# Nanobody mutations at an interface with dTDP-4-keto-6-deoxy-D-glucose epimerase

The target is dTDP-4-keto-6-deoxy-D-glucose epimerase from Actinomycetota.

Target sequence: MAELRSIGIDGAWIYQAQVHRDPRGHFVEWFKQDLIRRELGREFPIIQANISDSKRGVVRGIHFSISKEGQAKWITCASGSLYDVVIDLRPNSKTFKKWVGVEISAGSGTSILISEGLGHAFLSLEDDTTISYLLTSPYSPSEELAINPQDPEIGIIWPLDSLQFSKKDQEAPFLKDLIETLKKSPHSGLN

Starting nanobody, numbered sequentially along the chain: QVQLVESGGGLVQAGGSLRLSCTASGRTSSIAYMAWFRQAPGKERDRVSAIFFRYGSTWYHDSVKGRFTISRDNAKNTVYLQMNSLKPEDTAVYYCAAVDPLLISSGNVADYWGQGTQVTVSS

Modelled complex:
Amino acid sequence: MAELRSIGIDGAWIYQAQVHRDPRGHFVEWFKQDLIRRELGREFPIIQANISDSKRGVVRGIHFSISKEGQAKWITCASGSLYDVVIDLRPNSKTFKKWVGVEISAGSGTSILISEGLGHAFLSLEDDTTISYLLTSPYSPSEELAINPQDPEIGIIWPLDSLQFSKKDQEAPFLKDLIETLKKSPHSGLN
Amino acid sequence: QVQLVESGGGLVQAGGSLRLSCTASGRTSSIAYMAWFRQAPGKERDRVSAIFFRYGSTWYHDSVKGRFTISRDNAKNTVYLQMNSLKPEDTAVYYCAAVDPLLISSGNVADYWGQGTQVTVSS
């Protein structure tokens, strides 16, 4: 049974697709444009799709776009299991600084929609975890910013004790140092 | 479909110890995470400690690290909070909470809550 479910941050939803299993394996329709139109009244124009593989304990993020168009993401787990985190980085939002973390396992049929203006991070919960995601705008290095995944004001609770970060993410600024940048973003939260 | 029952609260002098228990019943096999929250008079409810069932990892609020230990007895569907070196500021009602599936938020939200157990630390 397919459904979109709000997760307490405006612009973020969990999608639960039906999973069809038989002795050969499983099949999932994990992205459906007509469902997004029908339930959310918007388009999700797919411009780029990414895959990355990560070892257990790898954290990637927190990442967000300050581009004029913004970037929405539709995310699932193709192999292994991951803990996906949405962070509200819109200073004028009623849920500014709040986060939600969701476990997504391969074969679950679970995906998450993260609208423009929201931050994203994830933790790989096992080796050989593959995250697959669709983007509404191309990757733009000068417009992708990072916030430290261990930011104490955001306070993400990670379900593993031993974490590994890229140098970029480990050295990323804390939220307090990015407030003015976020206020100038086209996605500051009153829209 | 899940009921949580806390026990083990009481009055203790500063420096003392208590062990809280939270027993889950009902449809417990899919619980992914259990946590202890506390609410002191006039304050917001805060997450104190948590345990992630599949991974065995634990989390502690900075104010209790090194003094509190969360643990689980899978056979009894029970989670414990061992509280050592108690301070008057640990005085609160302690609540057990659970989620299923693993969905954790920065808010004080869970799928299931216990009734709470009072802990009072006298100086």

Every structure described here, and every gain, loss or neutral effect, is a computational estimate and not a measurement.

Step 1. The starting nanobody serves as the working design and receives Ser105→Val/Ser106→Val in CDR3. Ser105 lies against target Val100, while Ser106 touches target Lys98 and Trp99 and hydrogen-bonds to the Trp99 backbone through both its main chain and its side chain. A large loss is predicted, and the pair is discarded. The calculation finds no reliable binding arrangement. Removal of the Ser106 hydroxyl is a plausible cause, but the two mutations cannot be separated.

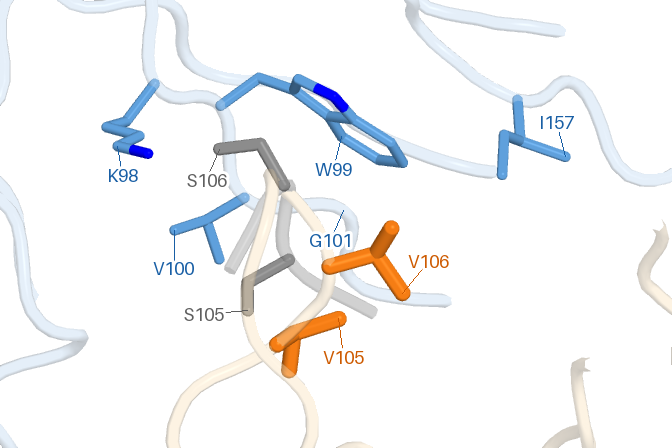
Ser105→Val/Ser106→Val near target Lys98, Trp99 and Val100, with old side chains in gray, new ones in orange and target residues in blue. The close-ups each come from a single predicted structure, whose polar contacts are dashed; some don't hold up in repeat predictions, and the text doesn't count them.

Step 2. Ser57→Thr alters a CDR2 residue that touches target Leu160 and hydrogen-bonds to the backbone of target Pro159. The mutation is predicted to be neutral, so serine stays. Threonine keeps the bond and rests on Pro159, Leu160 and Asp161, while binder Phe52 and Tyr55 pick up contacts with target Trp158 and Pro159, respectively. The retained hydroxyl probably matters more than the added packing.

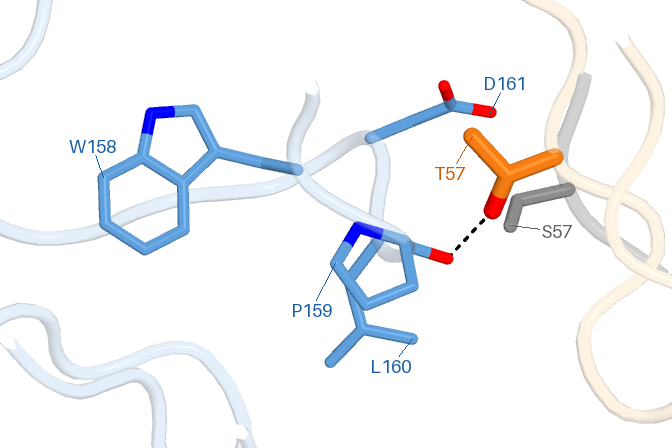
Ser57→Thr beside target Trp158, Pro159, Leu160 and Asp161.

Step 3. Ser106→His replaces the CDR3 serine that sits against target Lys98 and bonds to the backbone of target Trp99. The calculation strongly disfavors it, and it is dropped. No dependable model of the complex emerges. An imidazole ring may be too bulky this close to the target strand, and it is unlikely to reproduce the short reach of the serine hydroxyl.

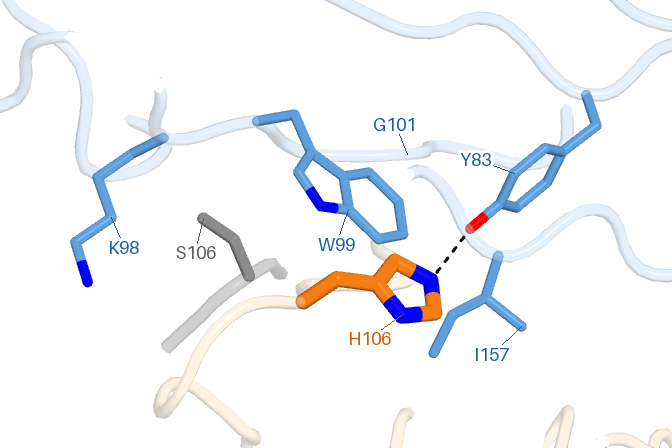
Ser106→His with target Tyr83, Lys98, Trp99 and Ile157.

Step 4. Ser57→Phe puts an aromatic ring in place of the serine that touches target Leu160 and bonds to target Pro159. This is predicted to be deleterious and is not adopted. Phenylalanine lies against Pro159, Leu160 and Asp161, and binder Arg54 gains a salt bridge with target Glu126, but the bond to the Pro159 backbone is gone. Since threonine covers the same residues without penalty, the missing hydroxyl or the greater bulk is the likely cost.

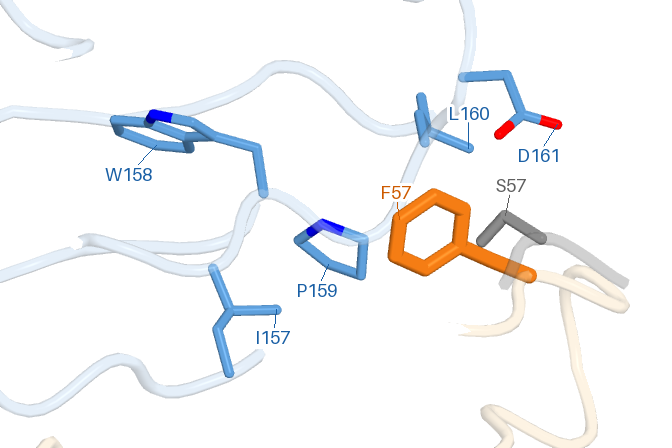
Ser57→Phe along the target loop from Ile157 to Asp161.

Step 5. Leu102→Arg changes a CDR3 residue whose side chain rests on target Tyr83 and Glu103 and whose backbone pairs with that of Glu103. The result is a large predicted loss, and leucine is kept. Arginine preserves the backbone pairing but reaches toward target Gln16 and Thr110, hydrogen-bonding to both and giving up the original packing. Exposed polar bonds compete with water, so they are probably a poor exchange for nonpolar contact with the Tyr83 ring.

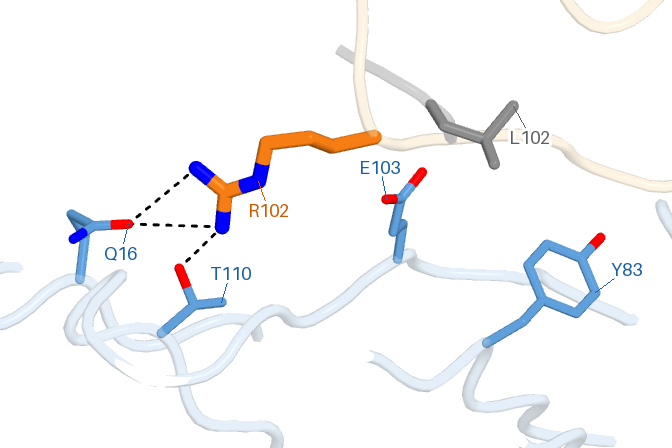
Leu102→Arg among target Gln16, Tyr83, Glu103 and Thr110.

Step 6. Tyr55→Leu/Ile104→Thr alters both binding loops. In CDR2, Tyr55 hydrogen-bonds to target Glu103 and touches target Leu125 and Leu160; in CDR3, Ile104 packs against target Trp99 and pairs its backbone with target Gly101. The combination is predicted to be strongly deleterious and is rejected. The nanobody adopts a different pose, with Leu55 against Glu103, Leu125 and Pro159, and Thr104 only grazing target Ile7 and Gly8. Losing the pairing with Gly101 suggests that CDR3 has slipped from its place on the strand, although either mutation could be responsible.

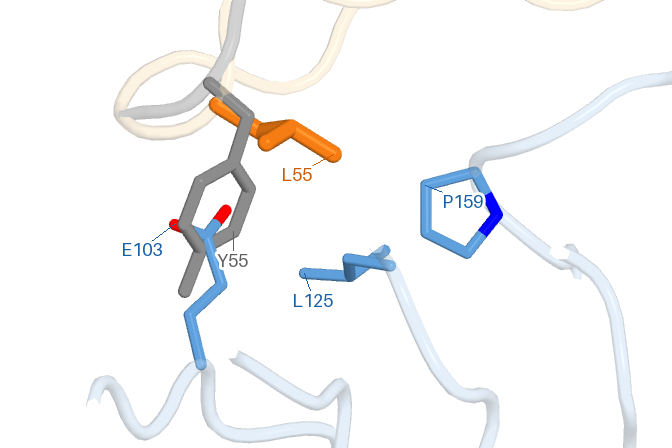
Tyr55→Leu near target Glu103, Leu125 and Pro159, with the previous binder superposed on the new pose.

Step 7. Ser105→Thr adds a methyl group to the CDR3 residue lying against target Val100. No appreciable change is predicted, and the working design retains serine. Threonine makes the same contact. Because it resembles valine in shape, its tolerance hints that the loss in step 1 arose mainly at position 106.

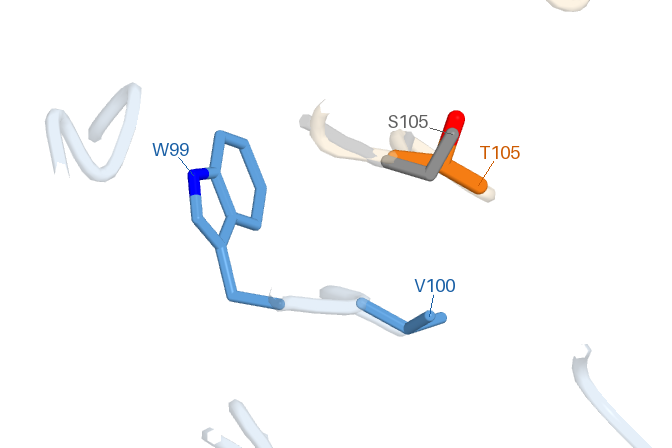
Ser105→Thr next to target Trp99 and Val100.

Step 8. Leu103→Ile/Ser106→Ala modifies two CDR3 residues: Leu103, which covers target Val100 and Val102, and Ser106, which touches target Lys98 and bonds to target Trp99. The pair is heavily disfavored by the calculation and is set aside. Ile103 trades Val100 for target Ile14 while staying on Val102. Ala106 keeps its packing and main-chain pairing but cannot form the side-chain bond to the Trp99 backbone. That missing bond would fit the earlier losses at position 106, though this step alone cannot assign the cause.

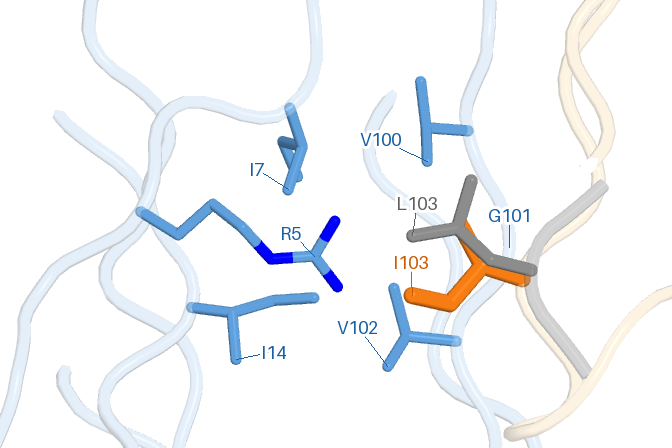
Leu103→Ile among target Ile14, Val100, Gly101 and Val102.

Step 9. Trp59→Arg/Leu102→Tyr replaces the CDR2 tryptophan that rests on target Ile157 and the CDR3 leucine that rests on target Tyr83 and Glu103. A large loss is predicted, so neither mutation is carried forward. The variant has no well-defined position on the target. A charge beside Ile157 or a larger ring beside Tyr83 could each disturb nonpolar packing, and their contributions remain unresolved.

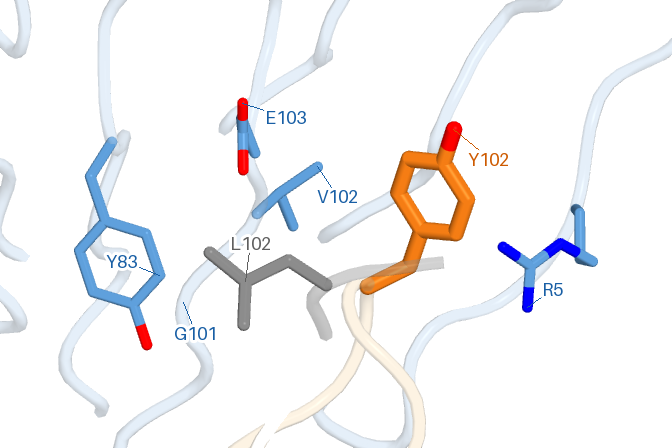
Leu102→Tyr near target Tyr83, Val102 and Glu103.

Step 10. Phe52→Tyr adds a hydroxyl to the CDR2 ring that lies against target Ile157 and Pro159. Small as it is, the mutation is predicted to be strongly deleterious, and phenylalanine remains. Tyrosine still touches Pro159 but loses Ile157. The hydroxyl gains no hydrogen bond to the target and may push the ring out of a snug, nonpolar site.

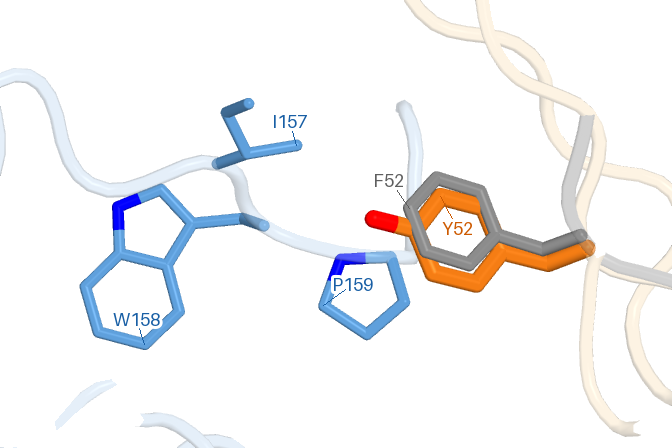
Phe52→Tyr beside target Ile157, Trp158 and Pro159.

Step 11. Leu103→Thr places a smaller, more polar side chain where the CDR3 leucine covers target Val100 and Val102. The calculation treats this as neutral, and the working design is unchanged. Threonine makes only light contact with Val100, Gly101 and Val102. The leucine's packing therefore seems to contribute little, in contrast to that of its binder neighbor Leu102.

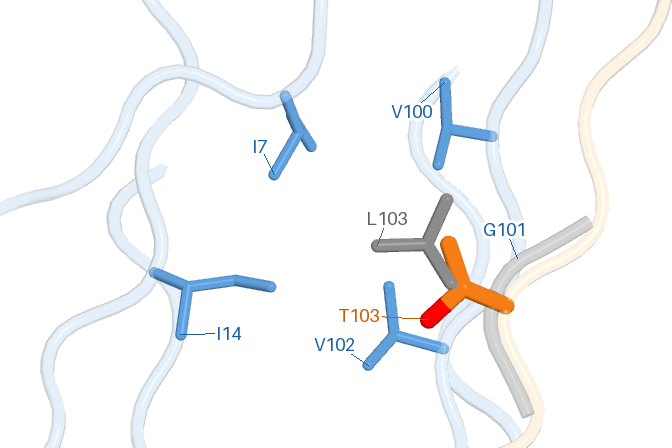
Leu103→Thr facing target Ile14, Val100, Gly101 and Val102.

Step 12. Tyr55→Trp/Leu103→Ile combines a change at the CDR2 tyrosine, which bonds to target Glu103 and touches target Leu125 and Leu160, with one at the CDR3 leucine on target Val100 and Val102. The pair is predicted to be beneficial, and both mutations enter the working design. Trp55 gives up the hydrogen bond but spreads across Glu103, Leu125, Pro159 and Leu160, while Ile103 again contacts target Ile14 and Val102. The broad indole may suit this largely nonpolar surface, but neither mutation is tested alone. The presence of Ile103 in a favored design also points toward Ser106→Ala as the liability in step 8.

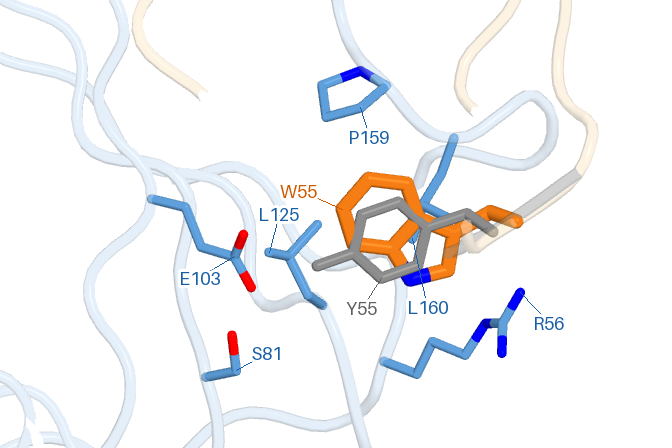
Tyr55→Trp among target Arg56, Glu103, Leu125, Pro159 and Leu160.

Step 13. Phe53→Pro changes a CDR2 residue that has no persistent contact with the target. The calculation favors it, and it joins Trp55 and Ile103 in the working design. Proline does not engage the target either, but binder Ile104 in CDR3 now also packs against target Tyr83 and Ile157. The effect appears to be indirect. Proline may restrict the shape of CDR2, or removing the phenyl ring may let the loops settle differently; the contacts do not distinguish these explanations.

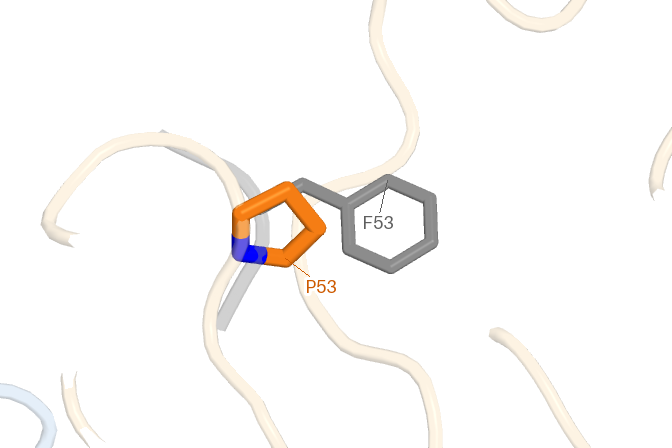
Phe53→Pro, with no target residue near enough to be shown.

Step 14. Trp55→Lys/Ser57→Tyr replaces the indole spanning target Glu103, Leu125, Pro159 and Leu160, together with the serine bonded to the Pro159 backbone. This brings a large predicted loss and is not retained. The complex can no longer be modelled with confidence. Lysine could in principle pair with Glu103, but it offers little flat surface for the leucines and proline, and tyrosine brings the kind of bulk already disfavored at position 57. Both may contribute.

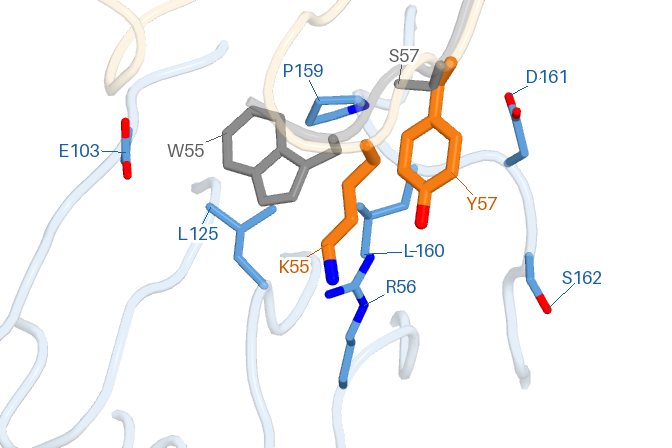
Trp55→Lys/Ser57→Tyr near target Glu103, Leu125, Pro159 and Leu160, with the variant superposed on the earlier design's pose.

Step 15. Phe52→Met/Ser57→His alters the ring resting on target Ile157 and Pro159 and the serine that bonds to Pro159 and touches target Leu160. The calculation strongly disfavors the pair, leaving the working design as it is. No trustworthy pose is obtained. A flexible methionine may not replace the rigid phenyl ring, and histidine may crowd the target loop, but the effects cannot be told apart.

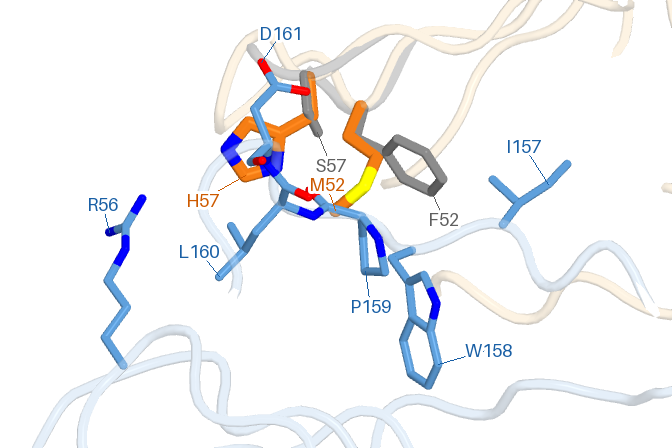
Phe52→Met/Ser57→His beside target Ile157, Pro159, Leu160 and Asp161, with the variant superposed on the earlier design's pose.

Step 16. Ser105→Arg introduces a long, charged side chain at the CDR3 position touching target Val100. A loss is predicted, and serine is kept. Arginine maintains that contact and adds a hydrogen bond to the backbone of target Ile7, but binder Ile104 no longer reaches target Ile157. Accommodating the long side chain may shift CDR3 in a way that the compact threonine does not.

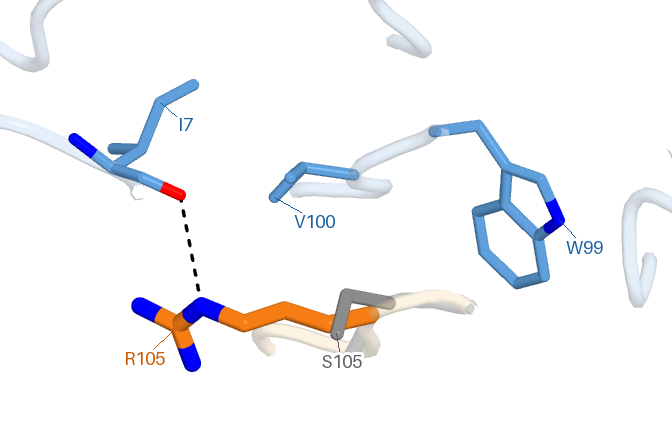
Ser105→Arg with target Ile7, Trp99 and Val100.

Step 17. Trp55→Asn/Ser57→Trp shrinks the residue covering target Glu103, Leu125, Pro159 and Leu160 and enlarges the one bonded to the Pro159 backbone. The exchange is predicted to be highly deleterious and is discarded. The nanobody again lacks a reliable placement. An indole at position 57 apparently cannot stand in for one at position 55, and the loss could reflect reduced nonpolar coverage, crowding, the missing serine bond or all three.

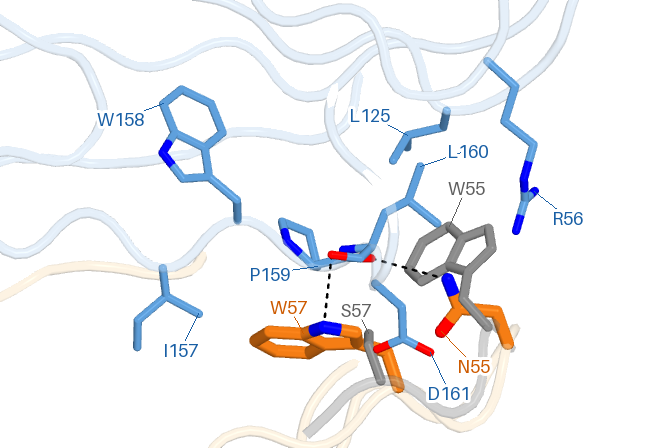
Trp55→Asn/Ser57→Trp near target Leu125 and the loop from Ile157 to Asp161.

Step 18. Arg54→Lys changes the CDR2 residue that forms a salt bridge with target Glu103. The predicted effect is neutral, so arginine stays. Lysine forms the same bridge, suggesting that either positively charged group serves here.

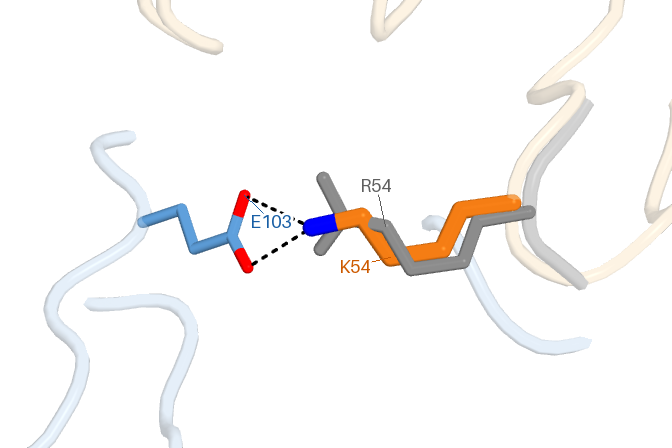
Arg54→Lys opposite target Glu103.

The best design overall is the one reached in step 13, carrying Phe53→Pro/Tyr55→Trp/Leu103→Ile. It shows a large predicted gain over the starting nanobody, and its interface is modelled with confidence.

Final sequence: QVQLVESGGGLVQAGGSLRLSCTASGRTSSIAYMAWFRQAPGKERDRVSAIFPRWGSTWYHDSVKGRFTISRDNAKNTVYLQMNSLKPEDTAVYYCAAVDPLIISSGNVADYWGQGTQVTVSS

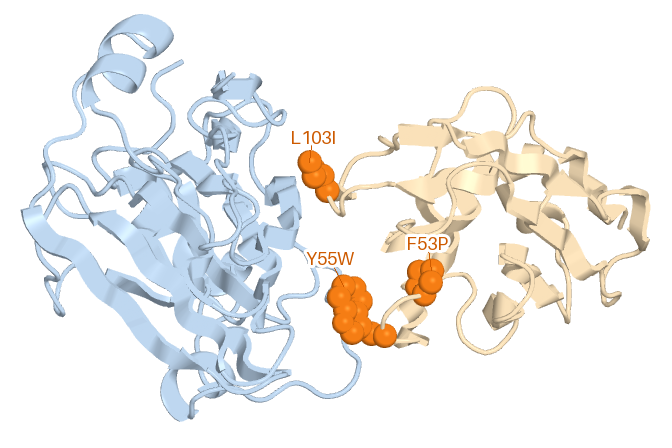
The final complex, with the target in pale blue, the nanobody in pale orange and the side chains that differ from the start as orange spheres.

For this target, the predictions favor a CDR3 that runs along the strand from Lys98 to Glu103, with the backbones of binder residues 102, 104 and 106 paired to target Glu103, Gly101 and Trp99. Leucine is preferred at binder position 102, against target Tyr83, and the best design has isoleucine at 104, against target Tyr83, Trp99 and Ile157. Serine is favored at 106, probably for its small size and its hydroxyl bond to the target backbone. Position 103 is more permissive, accepting leucine, threonine or, alongside Trp55, isoleucine. Position 105 accepts serine or threonine.

On the target loop from Ile157 to Leu160, the predictions favor nonpolar coverage by CDR2: phenylalanine at binder position 52 and a large aromatic at 55, with Trp59 and framework Arg47 also resting on Ile157 in the best design. Position 57 suits a small hydroxyl-bearing residue that can bond to the Pro159 backbone, and position 54 suits arginine or lysine opposite target Glu103. Proline is favored at 53, although it makes no lasting target contact. The calculations argue against bulky residues at 57 and 106, tyrosine at 52, and arginine at 102 or 105, where new hydrogen bonds come at the expense of nonpolar packing.